Designing a small protein against the PxpB subunit of 5-oxoprolinase

The surface covered here belongs to PxpB, a subunit of bacterial 5-oxoprolinase. It consists of an exposed strand edge, a loop carrying a phenylalanine, and a neighbouring patch of aromatic and polar side chains. The binder, an 81-residue miniprotein, lays its first strand along that edge and its first helix across the patch. All structures and binding outcomes below come from computation, with nothing measured.

Target sequence: MPVFYNGDDLAYVAQYNGLTEEEVIHIHSAPEYRVYMIGFVPGFPYLGGMDSRIATARKEVPRLKIEAGAVGIAGQQTGVYPIATPGGWQIIGHTPLQLFDLKREKPSLLEVGDLVCFVPITYDEFVQLKAASYGH

Starting binder: MKIYTEVQVLNGVSSEEKNELAREDVKAYFGSDDEEAIERQAEIVNADKIEDPSKYRVGNLQLVSVTDKPDYRVFRFEILQ

Structure prediction before any mutation:
């Protein structure tokens, strides 16, 4: 899963854990994650396998809107917002992929038990992949 | 017309992890820290067996079925108005 690590909370996660932002990106993108759960929000994957060195408590005051494709951390959990929704996760990046789309034969991109790797990408790659995903 | 949503949980996830997932899932869906809803969801996803789904509800989500797949379990909820 491609991720542009431009999240507004990336610096906070780094500071919270005594790391640089680059170290957070390397630690977050290193493991192979497994989808432990798909929750009430359609297509919302809760991933197991995050390194505890980047574990960060959720925000005390949630954001009113987190964009679809936002990659976040809450406690020991990491995941990706499939749709825009309120949320308190620490946002470290964004994927250009659509995790949920009713127009697809299989609306959810991910299934329980799937393996997910996060691959750091540049802004230019993000824009290119997002345009390809949304068919503009 | 009845509206449904599903929760899917991988077999073998620890009870401690499922408790945290239930909390995040309720927060994501309902937009608040509804401790009753969190406790109900945690109870549902941690149950060894659910013989009577009609006894279980998470907020306005009524459990209607539990299906065991080879590697995961599916919880189907009716969204009550």
């Amino acid at each position: 899963m491609p991720v542009f690590y431009n999240g507004d909370d990336l610096a906070y996660v780094a500071q919270y854990n005594g790391l640089t932002e680059e170290e957070v990106i390397h630690i977050h993108s290193a493991p192979e994650y497994r989808v432990y759960m798909i929750g009430f929000v359609p297509g919302f994957p809760y991933l197991g396998g995050m390194d505890s060195r980047i574990a960060t408590a959720r925000k005390e005051v949630p954001r009113l809107k987190i964009e679809a494709g936002a990659v976040g951390i809450a406690g020991q959990q990491t995941g990706v917002y499939p749709i825009a929704t309120p949320g308190g996760w620490q946002i470290i990046g964004h994927t250009p992929l659509q995790l949920f789309d009713l127009k697809r034969e299989k609306p959810s991109l991910l299934e329980v038990g799937d393996l997910v790797c996060f691959v750091p990408i540049t802004y230019d790659e993000f824009v290119q992949l997002k345009a390809a995903s949304y068919g503009h | 017309m009845k509206i449904y949503t599903e929760v899917q949980v991988l077999n073998g996830v620890s009870s401690e992890e499922k408790n945290e997932l239930a909390r995040e899932d309720v927060k994501a869906y309902f937009g608040s820290d509804d401790e009753e809803a969190i406790e109900r969801q945690a109870e549902i996803v941690n149950a060894d067996k659910i013989e009577d789904p009609s006894k279980y509800r998470v907020g306005n989500l009524q459990l209607v079925s539990v299906t065991d797949k080879p590697d995961y379990r599916v919880f189907r909820f009716e969204i009550l108005q």

A script picks the edits. Each candidate is made from, and compared with, the best design so far, called the parent. Edited residues always belong to the binder.

The first candidate changes Val9 to Glu, Leu10 to Val and Lys27 to Arg. On the target, Val9 touches Met37, Leu10 lies against Arg34, Tyr36, Val112 and Gly113, and Lys27 sits by Arg58. The edits are predicted to impair binding. Val10 keeps the backbone hydrogen bond to the target's Tyr36 but no longer reaches Arg34 or Gly113. Glu9 puts a charge against greasy Met37, and Arg27 still faces a like charge, so several causes are plausible.

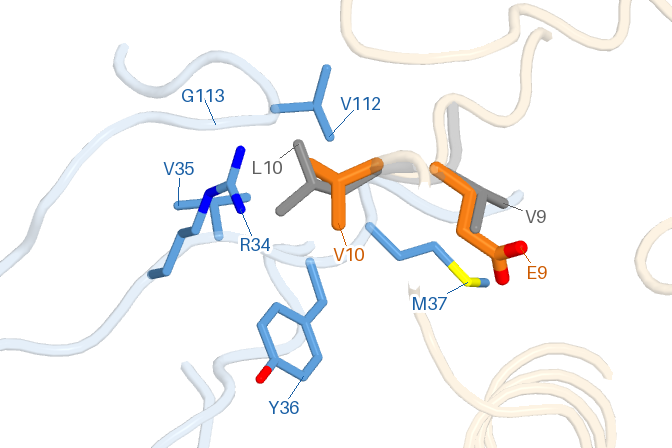
Leu10 to Val and Val9 to Glu near the target's Arg34, Tyr36, Met37 and Val112, with old side chains gray, new ones orange and target residues blue. Here and below, any dashes link polar atoms that lie close in one sampled model; some don't hold up in repeat predictions, and the text doesn't count them.

Next come Gln8 to Glu, Asp25 to Ala and Leu61 to Phe. Gln8 pairs its backbone with the target's Ile38, Asp25 hydrogen-bonds to the target's Phe40 backbone and Tyr46, and Leu61 touches Phe40. The modelled interaction gets weaker. Glu8 and Phe61 keep their partners, while Ala25 gives up its hydrogen bonds and its contact with Met37 and Gly39. That loss may matter, but it is not tested alone.

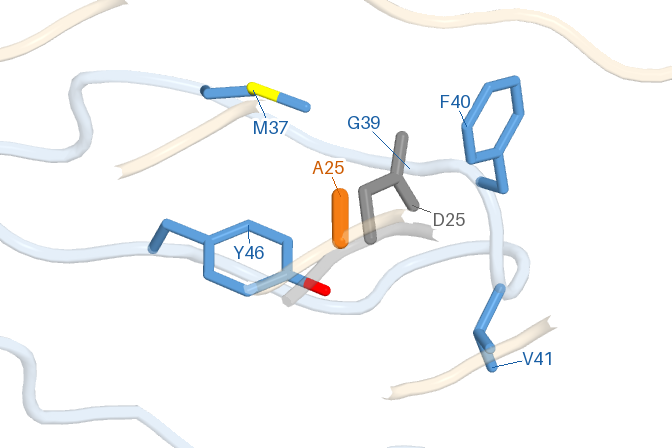
Asp25 to Ala, with the target's Met37, Gly39, Phe40 and Tyr46.

Another candidate combines Leu10 to Met, Tyr29 to Leu and Tyr72 to Leu. Leu10 and Tyr72 both meet the target's Val112, and Tyr29 covers its Phe40 and Val41. Predicted affinity falls sharply. Met10 loses Gly113, Leu29 loses Val41, and Leu72 still reaches Val112. Trading broad rings for leucines may leave this hydrophobic surface less well covered.

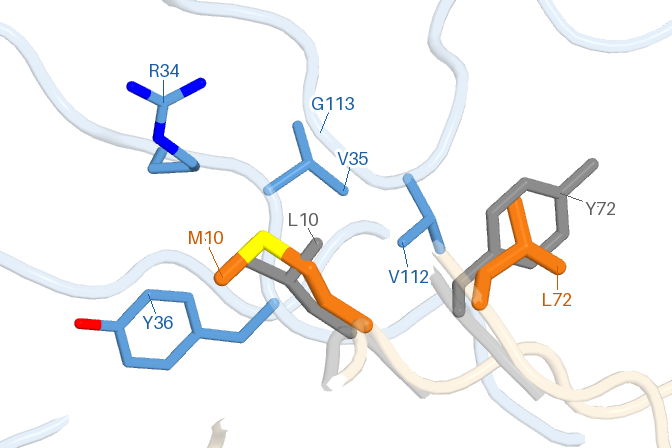
Leu10 to Met and Tyr72 to Leu, with the target's Arg34, Tyr36 and Val112.

Leu21 to Ile and Val26 to Ala both fall in the first helix. Leu21 rests on the target's Met37, Tyr46 and Gln77, while Val26 only grazes Phe40. Predicted binding is about the same, so the parent stays. Ile21 keeps those partners and adds Tyr36, and Ala26 has no lasting target contact. A similar hydrophobe appears to serve at position 21.

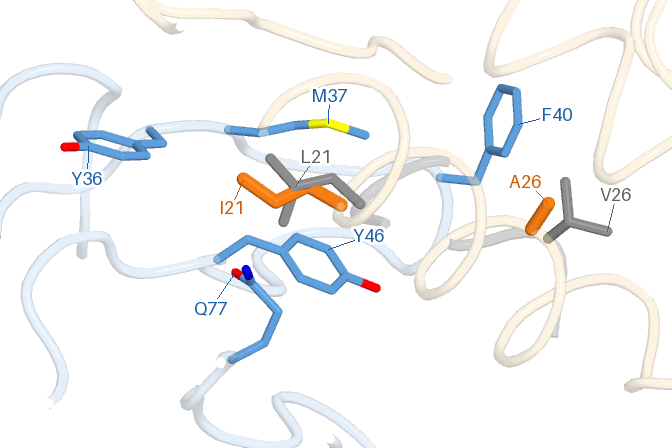
Leu21 to Ile and Val26 to Ala, with the target's Tyr36, Met37, Phe40, Tyr46 and Gln77.

Val7 to Ala comes with Gln41 to Lys. Val7 lies across the target's Met37, Gly39 and Phe40, and the binder's Gln41, in the second helix, also touches Phe40. This is a poorer predicted binder. Ala7 retains only Phe40, while Lys41 extends to Met37. The smaller side chain probably leaves a gap, though a charge near these nonpolar residues could also cost something.

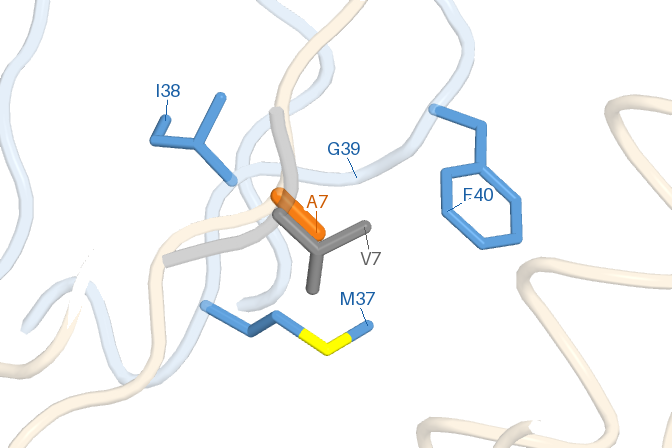
Val7 to Ala, with the target's Met37, Gly39 and Phe40.

The next edits are Glu17 to Asp and Leu61 to Ile, at residues touching the target's Tyr36 and Phe40 respectively. The pair is expected to hurt. The shorter Asp17 hardly reaches Tyr36, and Ile61 stays against Phe40. Aspartate is less comfortable in a helix than glutamate, and isoleucine branches closer to the backbone than leucine, so either could disturb the fit.

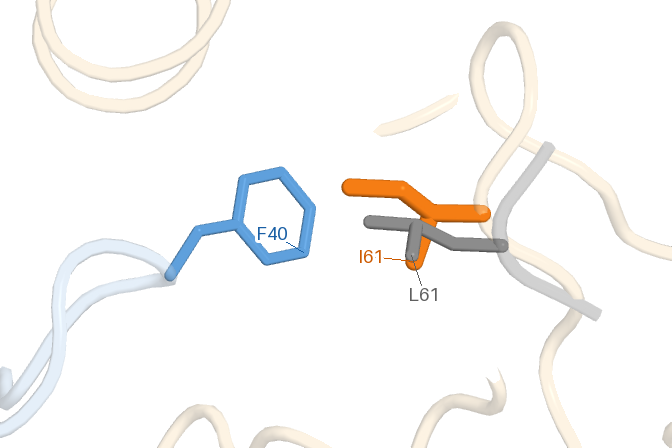
Leu61 to Ile, beside the target's Phe40.

Val7 to Tyr and Leu21 to Lys alter two residues that share the target's Met37, one from the strand and one from the helix. The modelled interaction gets much weaker. Tyr7 keeps the valine's partners, but Lys21 loses Gln77, and the binder's Asp25 loses Met37, Gly39 and its hydrogen bond to the Phe40 backbone. Added bulk and a partly buried charge may be pushing the helix out of place.

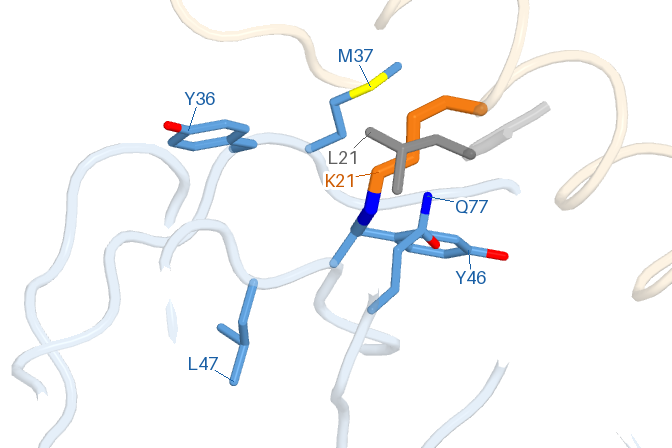
Leu21 to Lys, with the target's Tyr36, Met37, Tyr46 and Gln77.

A further candidate carries Gln8 to Ile, Gln41 to Leu and Leu61 to Tyr. Gln8 touches the target's Val112 besides pairing with Ile38, and the other two border Phe40. Predicted affinity falls. All three replacements keep their partners, so the contacts offer little explanation. Making the two glutamines hydrophobic brings no net benefit in this combination.

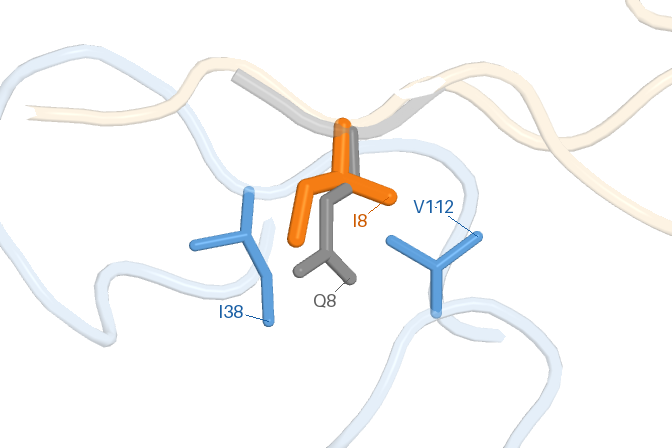
Gln8 to Ile, with the target's Ile38 and Val112.

Leu10 to Ile is then paired with Leu61 to Phe, the first beside the target's Arg34, Tyr36, Val112 and Gly113, the second beside Phe40. These edits are predicted to impair binding. Ile10 loses Gly113 and Phe61 still meets Phe40. Elsewhere, the binder's Thr5 loses its hydrogen bond to the Phe40 backbone and Val7 leaves Met37, suggesting that the strand shifts.

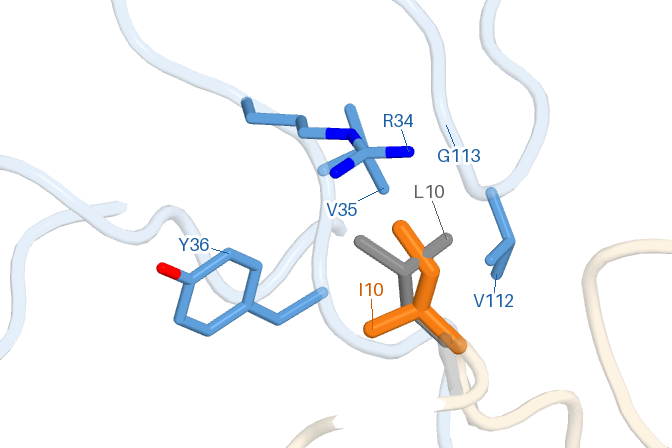
Leu10 to Ile, with the target's Arg34, Tyr36, Val112 and Gly113.

Back in the first helix, the edits are Asp25 to Phe and Ala28 to Gly. Asp25 nestles among the target's Met37, Gly39, Phe40 and Tyr46, while Ala28 skims Val41, Phe44, Tyr46 and Thr85. The result is a far poorer predicted binder, and its placement is too uncertain to read contacts from. A ring may not fit where the aspartate sits, and glycine tends to loosen helices.

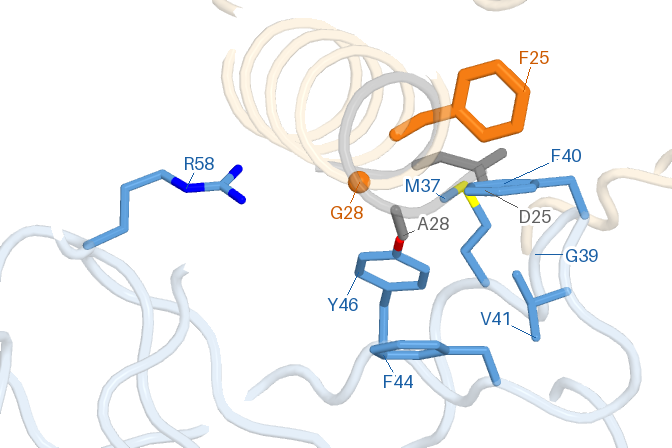
Asp25 to Phe and Ala28 to Gly, with the target's Met37, Phe40, Val41 and Tyr46.

The following candidate has Glu6 to Asp, Leu10 to Ile and Val58 to Pro. Glu6 just brushes the target's Ile38 and Gly39, Leu10 sits by Tyr36, and the binder's Val58 touches Phe40. The modelled interaction gets weaker. Asp6 remains marginal, Ile10 again loses Gly113, and Pro58 mostly withdraws from Phe40. Proline also lacks a backbone NH, which may unsettle the binder's second strand.

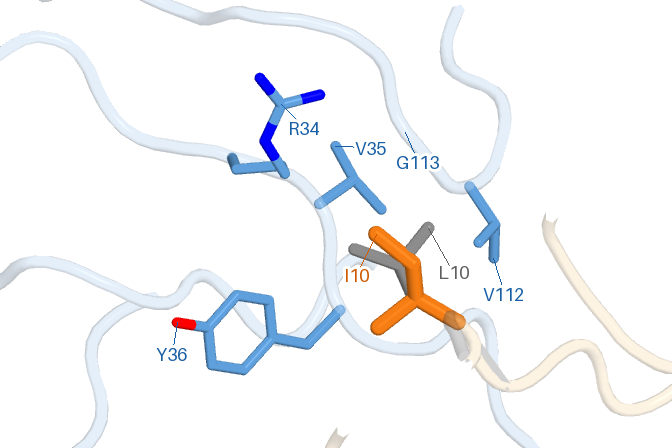
Leu10 to Ile, with the target's Arg34, Val35, Tyr36 and Val112.

Val13 to Leu, Glu24 to Leu and Ala28 to Glu arrive together. Val13, in a loop, touches the target's Tyr36. Glu24 forms a salt bridge with the target's Arg58 and a hydrogen bond with Trp89, and Ala28 makes only glancing contact. Predicted affinity rises, and this becomes the parent. Glu28 takes over the salt bridge and hydrogen-bonds to both Tyr81 and Trp89. Leu24 lies against Tyr46 and Gln77, and Leu13 stays on Tyr36. Moving the acid one helical turn may place it better while freeing position 24 for nonpolar contact, though no edit is isolated.

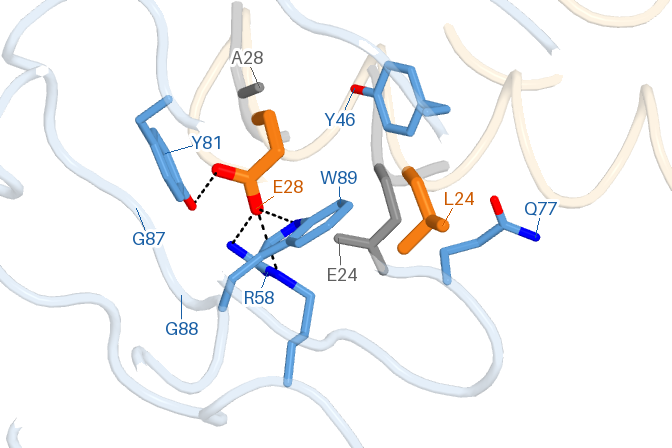
Ala28 to Glu and Glu24 to Leu, with the target's Tyr46, Arg58, Gln77, Tyr81 and Trp89.

On this new parent, the edits are Gln8 to Ser and Lys27 to Gln. Gln8 touches the target's Ile38 and Val112, and Lys27 lies close to the positively charged Arg58. The pair is predicted to improve binding, and both edits are carried forward. Ser8 preserves the strand pairing, while Gln27 hydrogen-bonds to Arg58 through its backbone. The binder's Glu20 and Glu28 gain hydrogen bonds to the target backbone at Gln76 and Gly88 respectively, although Asp25 lets go of Tyr46. Relief of charge repulsion is a likely contributor.

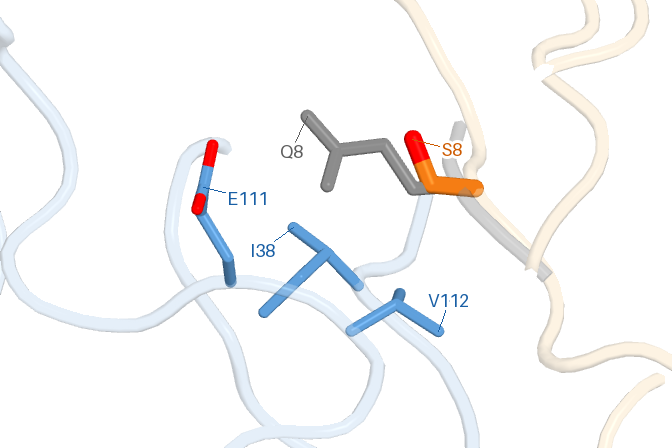
Gln8 to Ser, with the target's Ile38, Glu111 and Val112.

Next are Asp25 to Ala, Gln27 to Ser and Glu28 to Ala. Asp25 bonds to the target's Phe40 backbone, Gln27 meets Arg58, and Glu28 links Arg58, Tyr81, Gly88 and Trp89. Predicted affinity is roughly unchanged, and the parent stays. Both alanines give up their polar bonds, but Ser27 hydrogen-bonds to Arg58 and the binder's Asp33 forms a salt bridge with it. These may compensate, and neither of the replaced acids appears indispensable here.

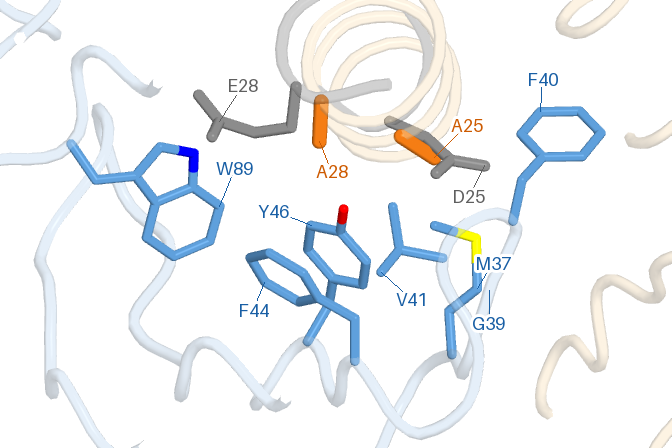
Glu28 to Ala and Asp25 to Ala, with the target's Met37, Phe40, Tyr46 and Trp89.

Thr5 to Val, Glu17 to Gln and Gln41 to Asn follow. Thr5 hydrogen-bonds to the target's Phe40 backbone, Glu17 now only skims Tyr36, and Gln41 touches Phe40. The modelled interaction holds about level, so the edits are dropped. Val5 cannot make the threonine's bond, while Gln17 and Asn41 behave like their predecessors. That bond seems expendable, perhaps offset by the binder's Asp25 regaining Tyr46.

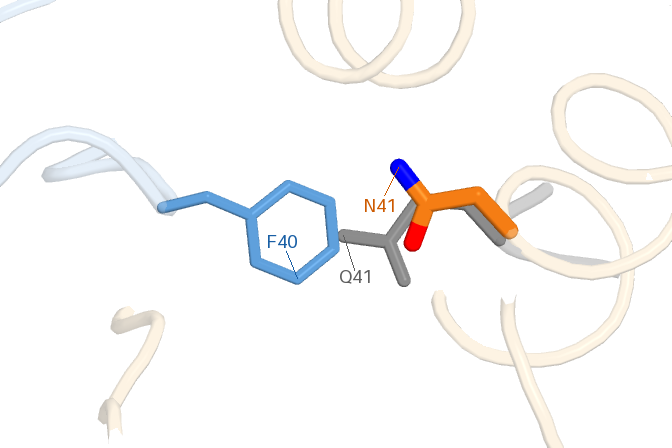
Gln41 to Asn, beside the target's Phe40.

Another candidate joins Glu17 to Asp with Leu21 to Phe. Glu17 is at the fringe, whereas Leu21 sits among the target's Tyr36, Met37, Tyr46 and Gln77. The combination is expected to hurt. Phe21 keeps the same neighbours and Asp17 stays peripheral. The ring may crowd the site, but Asp17 also featured in an earlier predicted decline and could share the blame.

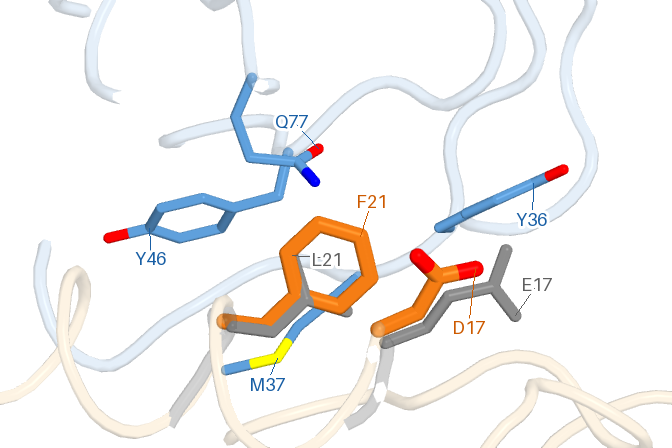
Leu21 to Phe and Glu17 to Asp, with the target's Tyr36, Met37, Tyr46 and Gln77.

Ser8 to Tyr, Leu10 to Lys and Asp25 to Thr come next. The first two pair their backbones with the target's Ile38 and Tyr36, and Asp25 bonds to the Phe40 backbone. This is a comparable predicted binder, and the parent is retained. All those bonds survive, and Lys10 still touches Arg34, Tyr36 and Val112. Backbone pairing probably lets quite different side chains serve at 8 and 10, while threonine is a compact, polar substitute at 25.

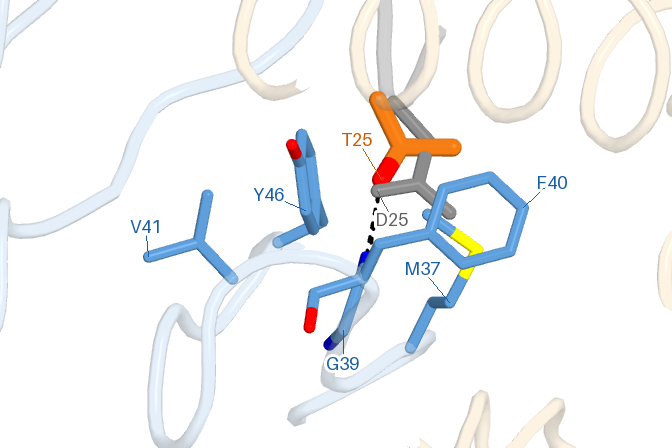
Asp25 to Thr, with the target's Met37, Gly39, Phe40 and Tyr46.

Val9 to Ile is combined with Leu10 to Asp. Val9 touches the target's Met37, and Leu10 meets Arg34, Tyr36 and Val112. Predicted binding changes little, leaving the parent in place. Ile9 stays on Met37, and Asp10 keeps only Tyr36, including the backbone bond. This tolerance suggests that the earlier declines involving position 10 owe something to the accompanying edits or to the different parent.

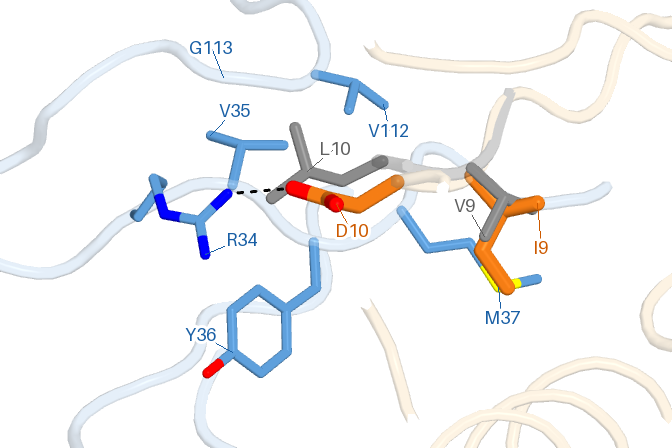
Leu10 to Asp and Val9 to Ile, with the target's Arg34, Tyr36, Met37 and Val112.

The best design overall carries Gln8 to Ser, Val13 to Leu, Glu24 to Leu, Lys27 to Gln and Ala28 to Glu. It is a far better predicted binder than the start, with a confidently modelled interface.

Final binder: MKIYTEVSVLNGLSSEEKNELARLDVQEYFGSDDEEAIERQAEIVNADKIEDPSKYRVGNLQLVSVTDKPDYRVFRFEILQ

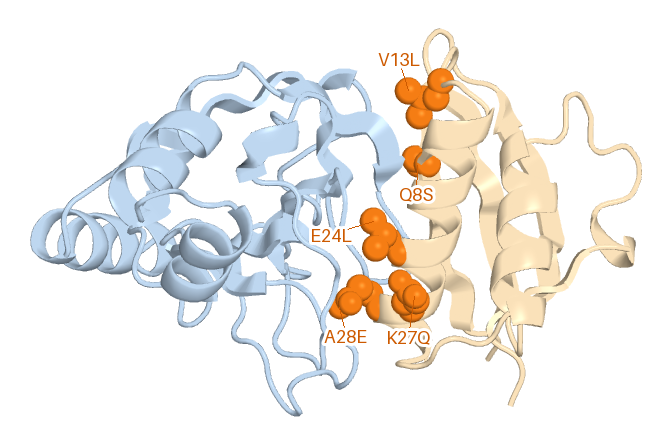
The whole final complex, with the target pale blue, the binder pale orange and side chains that differ from the start as orange spheres.

The predictions favor a binder strand that pairs with the target's Tyr36 and Ile38 through positions 10 and 8, where side chains can vary. Around the target's Met37 and Phe40, they favor medium aliphatic residues at binder positions 7, 9, 21, 58 and 61, with tyrosine retained at 29 and, beside the target's Val112, at 72. Position 25 appears to suit a small side chain, such as aspartate or threonine. Toward the target's Arg58 and Trp89, the preferred arrangement is leucine at 24, a neutral polar residue at 27 and an acid within reach of the arginine, from 28 or 33.

Since the edits came in groups, the warnings are inferences. The predictions argue against a positive charge facing the target's Arg58, charges pressed against its Met37, rings at binder positions 7, 21, 25 or 61, and glycine or proline in the helix and strands that hold these side chains in place.